Target: TsaA-like domain-containing protein from Methanocorpusculum (possibly one domain of it): MAELCMNCVPIGFVSSPFKTREDAPKQGRHTDELSIITLEPAYQEAAEGLCIGDDLFVFCWFDRSDRTVLKSRRPGEEQKPPRGIFSNRSPNRPNPIALTLVKLVNIEGSILTVQGLEALDQTPVVDIKPYSEGIDTPRNG
Starting binder, a 90-residue minibinder: MKYAKPILEAIRKAKAKLNPDRRYVQEKVEAEGVRFTVGVLRDRRSSGELFWVIVIPVNGELIAVTAVYDREPTDEDARELIRRIEEKLQ

This is the structural model for those sequences.
Amino acid sequence: MAELCMNCVPIGFVSSPFKTREDAPKQGRHTDELSIITLEPAYQEAAEGLCIGDDLFVFCWFDRSDRTVLKSRRPGEEQKPPRGIFSNRSPNRPNPIALTLVKLVNIEGSILTVQGLEALDQTPVVDIKPYSEGIDTPRNG
Amino acid sequence: MKYAKPILEAIRKAKAKLNPDRRYVQEKVEAEGVRFTVGVLRDRRSSGELFWVIVIPVNGELIAVTAVYDREPTDEDARELIRRIEEKLQ
């Protein structure tokens, strides 16, 4: 039986100071490093309405990740058994989508300057969504 | 202009590191107790345009000043960006 395949196209690409995994921080939110997301021209219009200071979810495809990983240890849990990968945020997973919350520092045409993105240089971006407190904050009834 | 010399040095250093395999470089600068990040991008899609950004923290938020040039930028262009940053620090 043929498996269902879904097509994703890059909407843009990352320019960052991280050329290899050794150059990248292990935890993106603990870095003040800047990255540039350059949107493809066809998608520049989709950035209308973004404002400096916005919190954005950036979805990257980490194309050098190990897609066979189904279990892994969380950082700091070296003395515990590995957990199923859906309980971890590692991009070594069946679909190597990395979800990163970034701060939009600047936007100039198709060029977005963001802080907090840990992606390597030339990493494809597959989507951007705004953080919304009313939607993204867990509900406790 | 008390930040001009260290920022200009950072811009020059970042530009010197650009090559076809490294189209974005950033340098961190600390001057007068303020930490700056200076970034330079040569975007292959725009016929070699340079994008410059200088980012500083102000009252817990990041402020950016940017410019895009369709020619090789000069020291005068860099001084213009620095003037805009200094105005925001006032």

Structures and binding changes alike are computed here, and nothing was measured.

Trial 1 made four mutations in the template, the best design so far: D21E, L41F, V55W and A64E. D21, in a binder loop, made a backbone hydrogen bond to target K19. L41 on strand 2 rested against target I36, V55 on strand 3 sat against L34 and V105, and A64 on strand 4 lay against N106. The result was a large predicted loss, and the template stayed as it was. The model did not settle on a reliable placement for the variant, so its new contacts are unknown. Two of the changes put much bulkier side chains where smaller ones had fitted, which may have contributed, but the four cannot be separated.

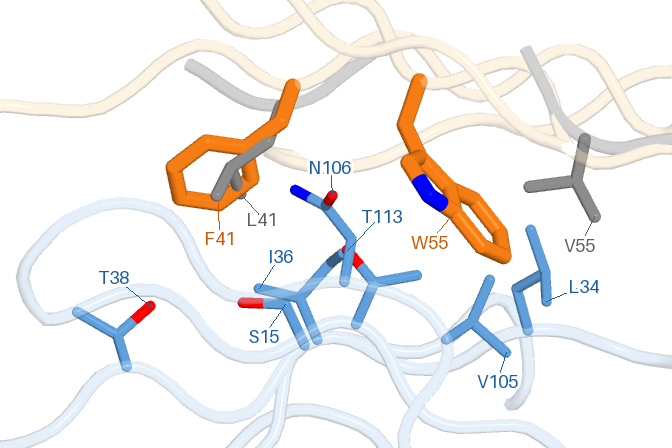
V55W and L41F laid onto the earlier design's pose, with the old side chains gray, the new ones orange and target residues including L34, I36 and V105 blue. Dashes in these pictures mark polar contacts in a single prediction; a bond that most other predictions lack is treated as absent in the text.

Trial 2 combined D21Y, R23L and A64I. In the template, D21 held its backbone hydrogen bond to target K19, the loop residue R23 made only slight contact with Q122, and A64 lay against N106. The calculation disfavored the trio, a plain loss, and the template was kept. Again no dependable pose came out, so the contacts give no explanation. One possibility is that isoleucine, larger and greasier than alanine, suits the polar N106 poorly.

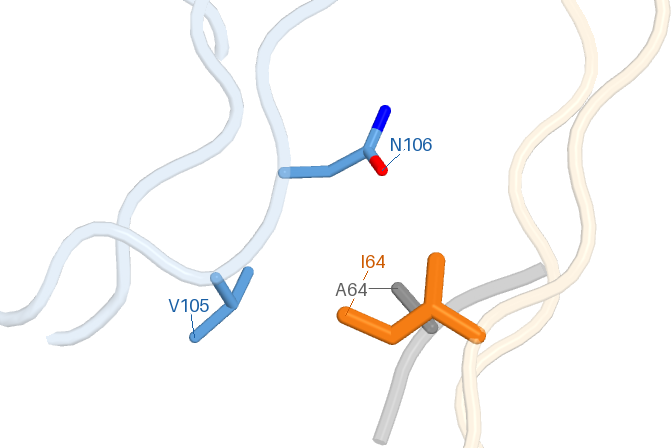
A64I beside target residues V105 and N106.

Trial 3 tested K28T alone. K28, on binder strand 1, formed salt bridges with two acidic target residues, D32 and E33. The mutation brought no clear predicted change, so it was not carried forward. T28 kept only a light touch on D32. Elsewhere, binder Q26 exchanged its hydrogen bond to E33 for one to the backbone of D32, and binder R35 moved against D32. Threonine has no charge to pair with the acids; the new contacts from Q26 and R35 may have made up for that.

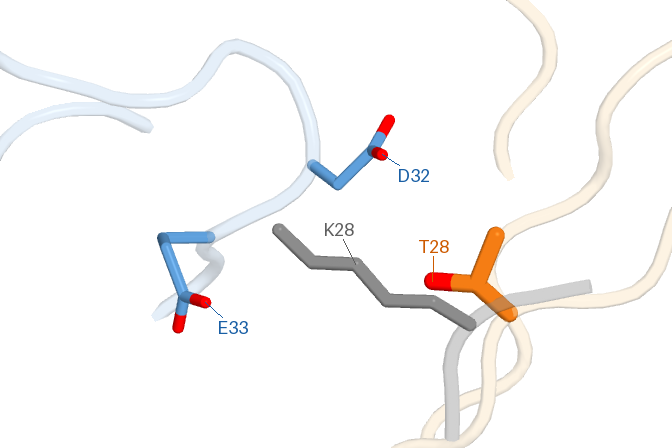
K28T beside target residues D32 and E33.

Trial 4 was D43N, on binder strand 2. D43 had only a marginal contact with target T38. The mutation was a predicted gain, and the variant became the template. N43 made no lasting contact with the target, so the contacts do not account for the improvement. Asparagine removes a negative charge from a binder that faces several acidic target residues, which might be part of the reason.

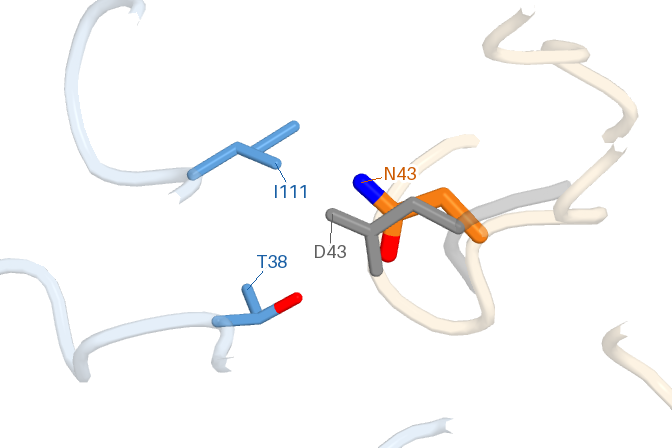
D43N beside target residues T38 and I111.

Trial 5 brought together Y24L, L41A, V53A and L62A. Y24, on strand 1, covered target residues S15, S16, P17 and I36. L41 also lay on I36, V53 on strand 3 lightly touched L34 and T113, and the loop residue L62 sat against V105 and Q115. The calculation strongly disfavored the set, and the template was unchanged. The variant's pose was not reliable enough to read contacts from. All four mutations shorten or remove side chains, so lost nonpolar cover is a likely cause, though not one that can be pinned to a single position.

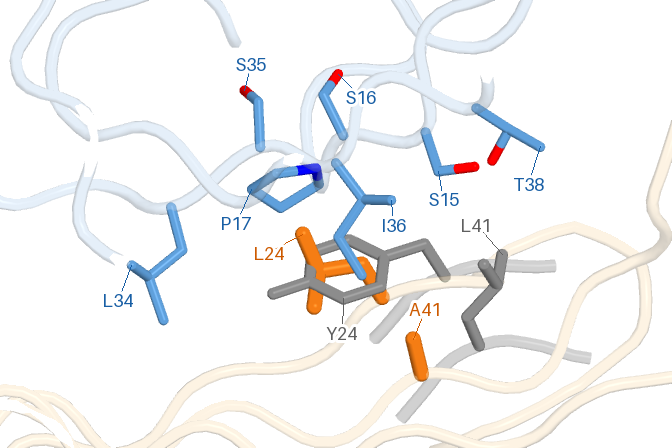
Y24L and L41A beside target residues S15, P17, L34 and I36.

Trial 6 changed one loop residue, R23Y. The arginine had only a slight contact with target Q122. This came out as a predicted loss, and the template stayed. Y23 actually lay more firmly against Q122, and K28 gained a salt bridge with D32. The visible contacts therefore do not explain the result.

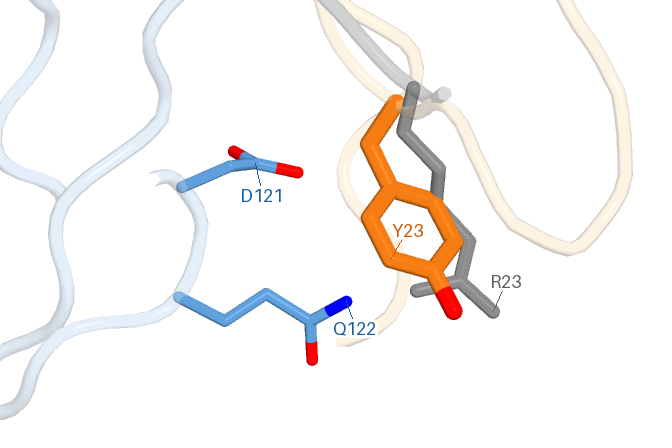
R23Y beside target residues D121 and Q122.

Trial 7 returned to strand 1 with K28A. In this template K28 rested on target D32 and formed a salt bridge with E33. The mutation was disfavored by the calculation, a plain loss, and was dropped. A28 had only a faint contact with D32 left. Alanine is short and uncharged, so the likely reason is that nothing replaced the pairing with E33.

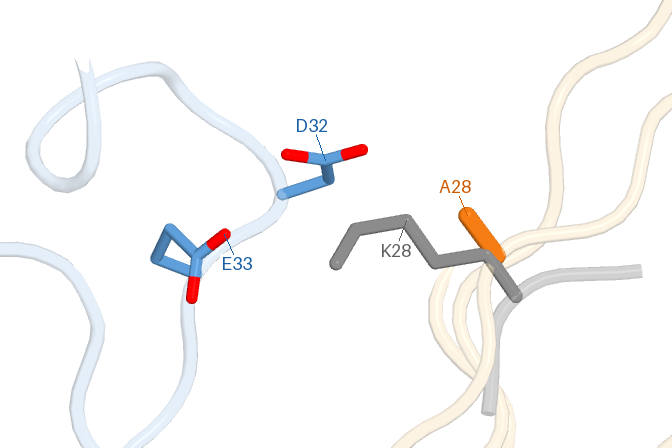
K28A beside target residues D32 and E33.

Trial 8 was Y24Q. The tyrosine covered target S15, S16, P17 and I36 from binder strand 1. A large predicted loss followed, and the template held. No trustworthy placement was found for the variant, so its contacts cannot be compared. Glutamine is polar and has no aromatic ring, which probably makes it a poor cover for P17 and I36.

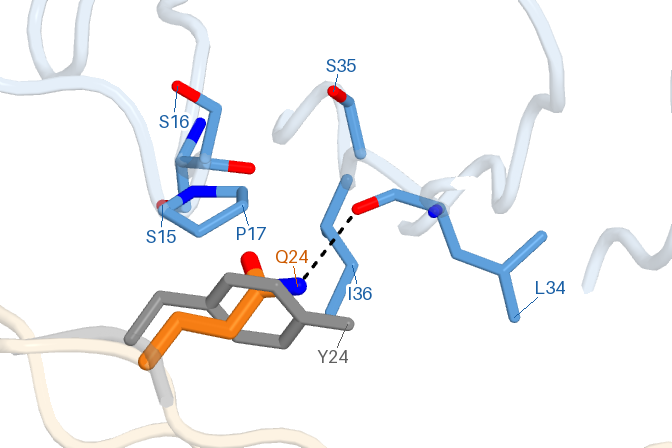
Y24Q beside target residues S15, S16, P17, L34 and I36.

Trial 9 joined L41I, P57L and L62D. L41 lay on target I36, P57 on strand 3 had no lasting contact, and L62 sat against V105 and Q115. Together they gave a predicted loss and were not kept. The pose shifted: I41 reached both S15 and I36, L57 found L34, and D62 lost its steady contacts. R23 gained packing and a hydrogen bond to Q122, and Y24 gained a hydrogen bond to the backbone of L34. Against this, Y24 left I36, F51 left I111, and R45 lost its salt bridge with E40. Those losses may have outweighed the gains, but the three mutations cannot be told apart.

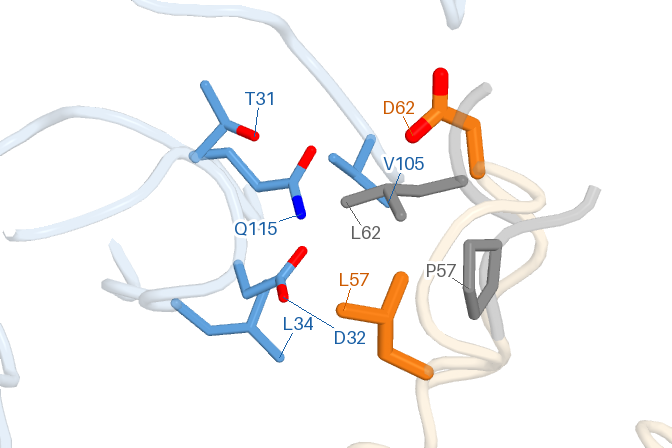
L62D and P57L beside target residues L34, V105 and Q115.

Trial 10 combined D21M, L41Y, R45M and L62M. D21 made its backbone hydrogen bond to target K19, L41 lay on I36, R45 on strand 2 formed a salt bridge with E40, and L62 touched V105 and Q115. The calculation disfavored the combination, and the template remained. M21 kept the backbone hydrogen bond, as a backbone contact can when the side chain changes. Y41 spread over S15, I36 and I111 and hydrogen-bonded to T38, yet M45 had no steady contact, M62 kept only Q115, and A64 came away from N106. Y24 also reached L34, and K28 paired with D32. More contact at position 41 did not rescue the set, and no single mutation can be blamed.

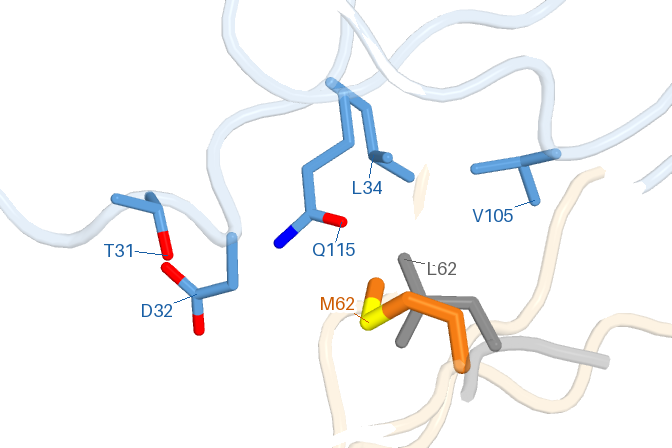
L62M beside target residues L34, V105 and Q115.

Trial 11 was R44H, on binder strand 2. R44 had only a weak contact with target Q122. The prediction showed no clear change, and the template was retained. H44 had no lasting contact, while R23 gained a hydrogen bond to Q122 and K28 a salt bridge with D32. The small effect fits a side chain that did little at the interface to begin with.

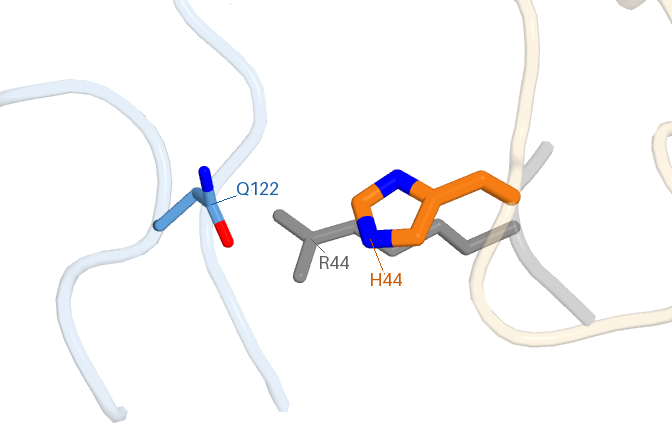
R44H beside target residue Q122.

Trial 12 made R45Y, S47N and P57L together. R45 held a salt bridge with target E40, while S47, in a loop, and P57 had no steady contacts. The set was favored by the calculation, a plain gain, and became the template. In a shifted pose, Y45 lay against T38 and L57 against L34 and Q115, while N47 still had no lasting contact. Binder S46 gained a hydrogen bond to E40, L41 reached S15, and F51 reached T38. V55 lost V105, L62 lost Q115, and A64 lost N106. A nonpolar leucine near L34 is a plausible help, but P57L had also been in the losing set of trial 9, so the credit stays shared.

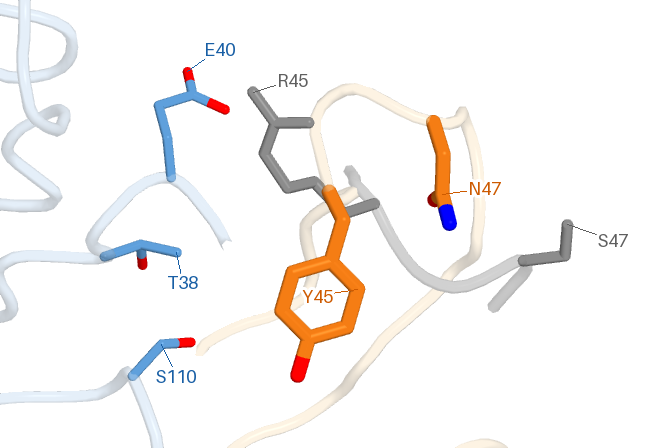
R45Y and S47N beside target residues T38, E40 and S110.

Trial 13 combined D21E, R22K, R23A and L41F. D21 made its backbone hydrogen bond to target K19, R22 rested on K19, R23 lightly touched D121 and Q122, and L41 lay on S15 and I36. The outcome was a large predicted loss, and the template was not replaced. E21 kept the backbone bond, K22 and A23 only grazed K19, and F41 held I36 but not S15. N43 gained a hydrogen bond to S15, but Q26 left P17 and K28 lost its salt bridge with E33. Alanine is probably too short to keep the contacts of R23, though its share of the loss is unknown.

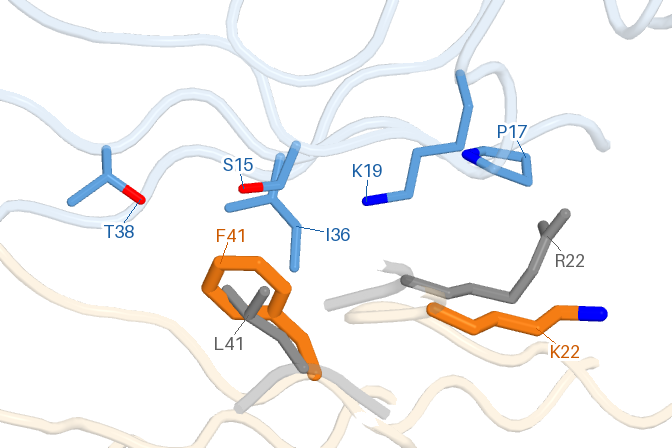
L41F and R22K beside target residues S15, K19, I36 and T38.

Trial 14 was Y24F alone. Y24 covered target S15, S16, P17 and I36. It was a predicted gain, and the variant became the template. F24 lay over S15, S16, L34, S35 and I36, giving up P17. Binder N43 gained a hydrogen bond to S15, Q26 moved from P17 to L34, and T66 shifted its packing from N106 to E108, while K28 lost its salt bridge with E33. Phenylalanine keeps the aromatic ring without the polar hydroxyl, which probably suits the nonpolar L34 and I36.

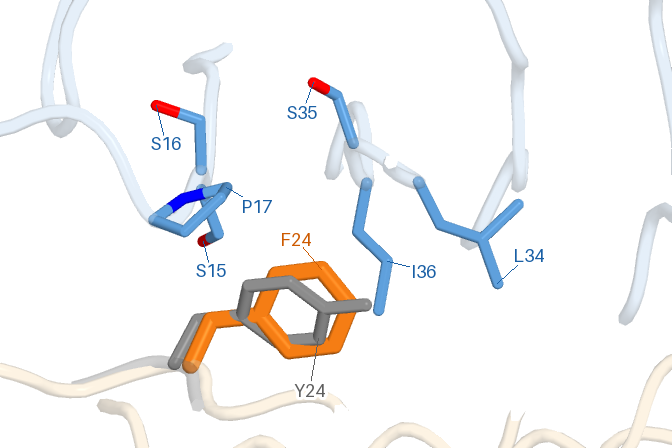
Y24F beside target residues S15, S16, P17, L34 and I36.

Trial 15 made F24Y, Q26R and F51L. F24 covered S15, S16, L34, S35 and I36. Q26, also on strand 1, packed against L34 and hydrogen-bonded to its backbone, and F51 on strand 3 sat against T38 and I111. This was a predicted loss, so the template stood. Y24 regained P17 and hydrogen-bonded to the backbone of L34, but left S35. R26 gave up L34 for P17 and a salt bridge with E33, L51 kept both of its contacts, and N43 lost its bond to S15. The return of the hydroxyl may have cost something, in line with trial 14, but the other two mutations could matter as much.

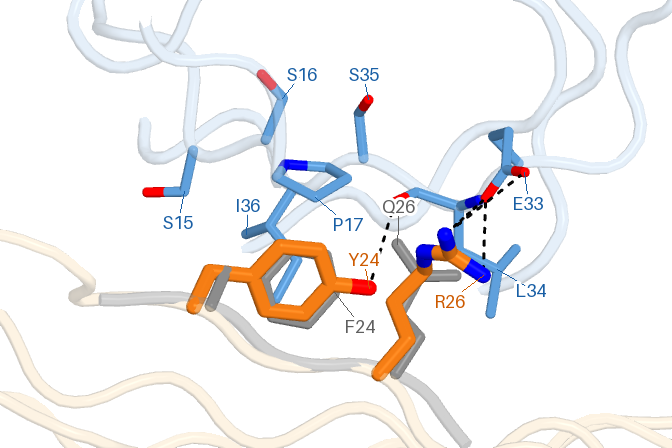
F24Y and Q26R beside target residues P17, E33, L34 and I36.

Trial 16 tested R23Y alone on the newer template, where R23 packed against target Q122. The calculation strongly disfavored it, and the template stayed. Y23 still lay on Q122 and added a hydrogen bond to it, while N43 lost its hydrogen bond to S15. That one lost bond hardly seems enough to explain a large loss.

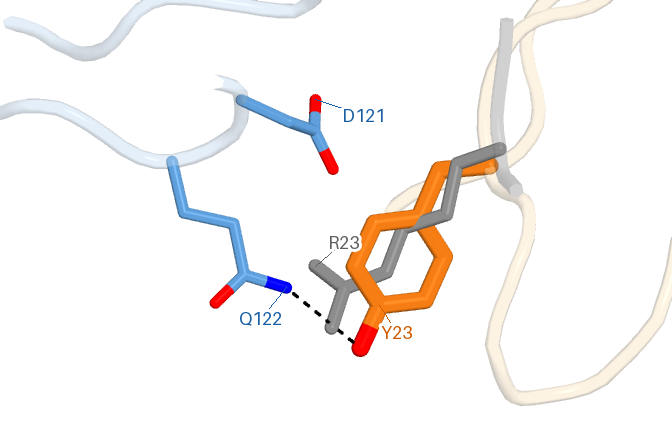
R23Y beside target residues D121 and Q122.

Trial 17 combined R23Y, L41I, V55A and L62D. R23 packed on Q122, L41 on S15 and I36, V55 on L34, and L62 on K103. The set was a predicted gain and was carried forward. Y23, I41 and A55 all kept their predecessors' contacts, and D62 moved to V105. F24 and Q26 both reached P17, though F24 left S35 and I36 and Q26 no longer packed on L34. K28 regained its salt bridge with E33, and this pairing of opposite charges may have helped. R23Y had lost twice alone, so its effect appears to depend on its partners.

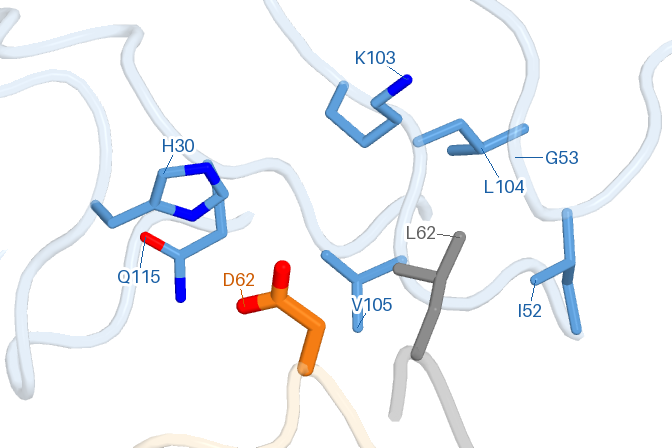
L62D beside target residues K103, V105 and Q115.

The variant from trial 17 is the best design overall, with a large predicted gain over the start and a confidently modelled interface.

Final design: MKYAKPILEAIRKAKAKLNPDRYFVQEKVEAEGVRFTVGVIRNRYSNGELFWVIAILVNGEDIAVTAVYDREPTDEDARELIRRIEEKLQ

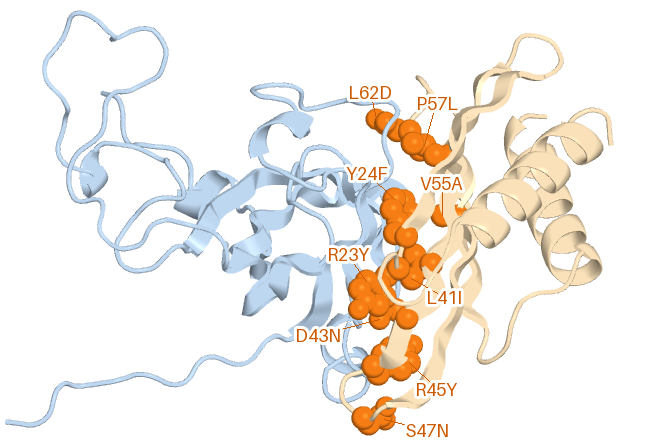
The whole final complex, with the target pale blue, the binder pale orange, and the side chains that differ from the start shown as orange spheres.

The predictions favor a binder that covers the target's S15, S16, P17, L34 and I36 with an aromatic side chain at position 24. This is the best-supported lesson: alone, phenylalanine improved on tyrosine and glutamine cost a great deal, and leucine appeared only in a losing set. Beside it, position 41 seems to want a mid-sized aliphatic residue. Leucine served well, and isoleucine is in the final design despite one losing set, while alanine, phenylalanine and tyrosine appeared only in losing sets.

Against the acidic D32 and E33, a lysine at position 28 is the safer choice. Alanine alone was a predicted loss, though threonine on an earlier template made no clear difference. Q26 is worth keeping for its hydrogen bonds to E33 and the backbone of L34, since arginine there was tried only in a losing set. At position 43, asparagine was favored over aspartate by itself, for reasons the contacts do not settle.

Other positions carry more doubt. L57, A55 and Y45 lie on L34 or near E40 and P41 in the final design, but all arrived in groups. Tyrosine at 23 is favored only alongside its partners, and aspartate at 62 both lost and gained in company. T66, never mutated, hydrogen-bonds to N106 and E108 in the final model. What the predictions advise against is a polar side chain at 24, an uncharged alanine at 28, and the assumption that an added contact means a gain: R23Y alone packed well on Q122 and was still disfavored both times.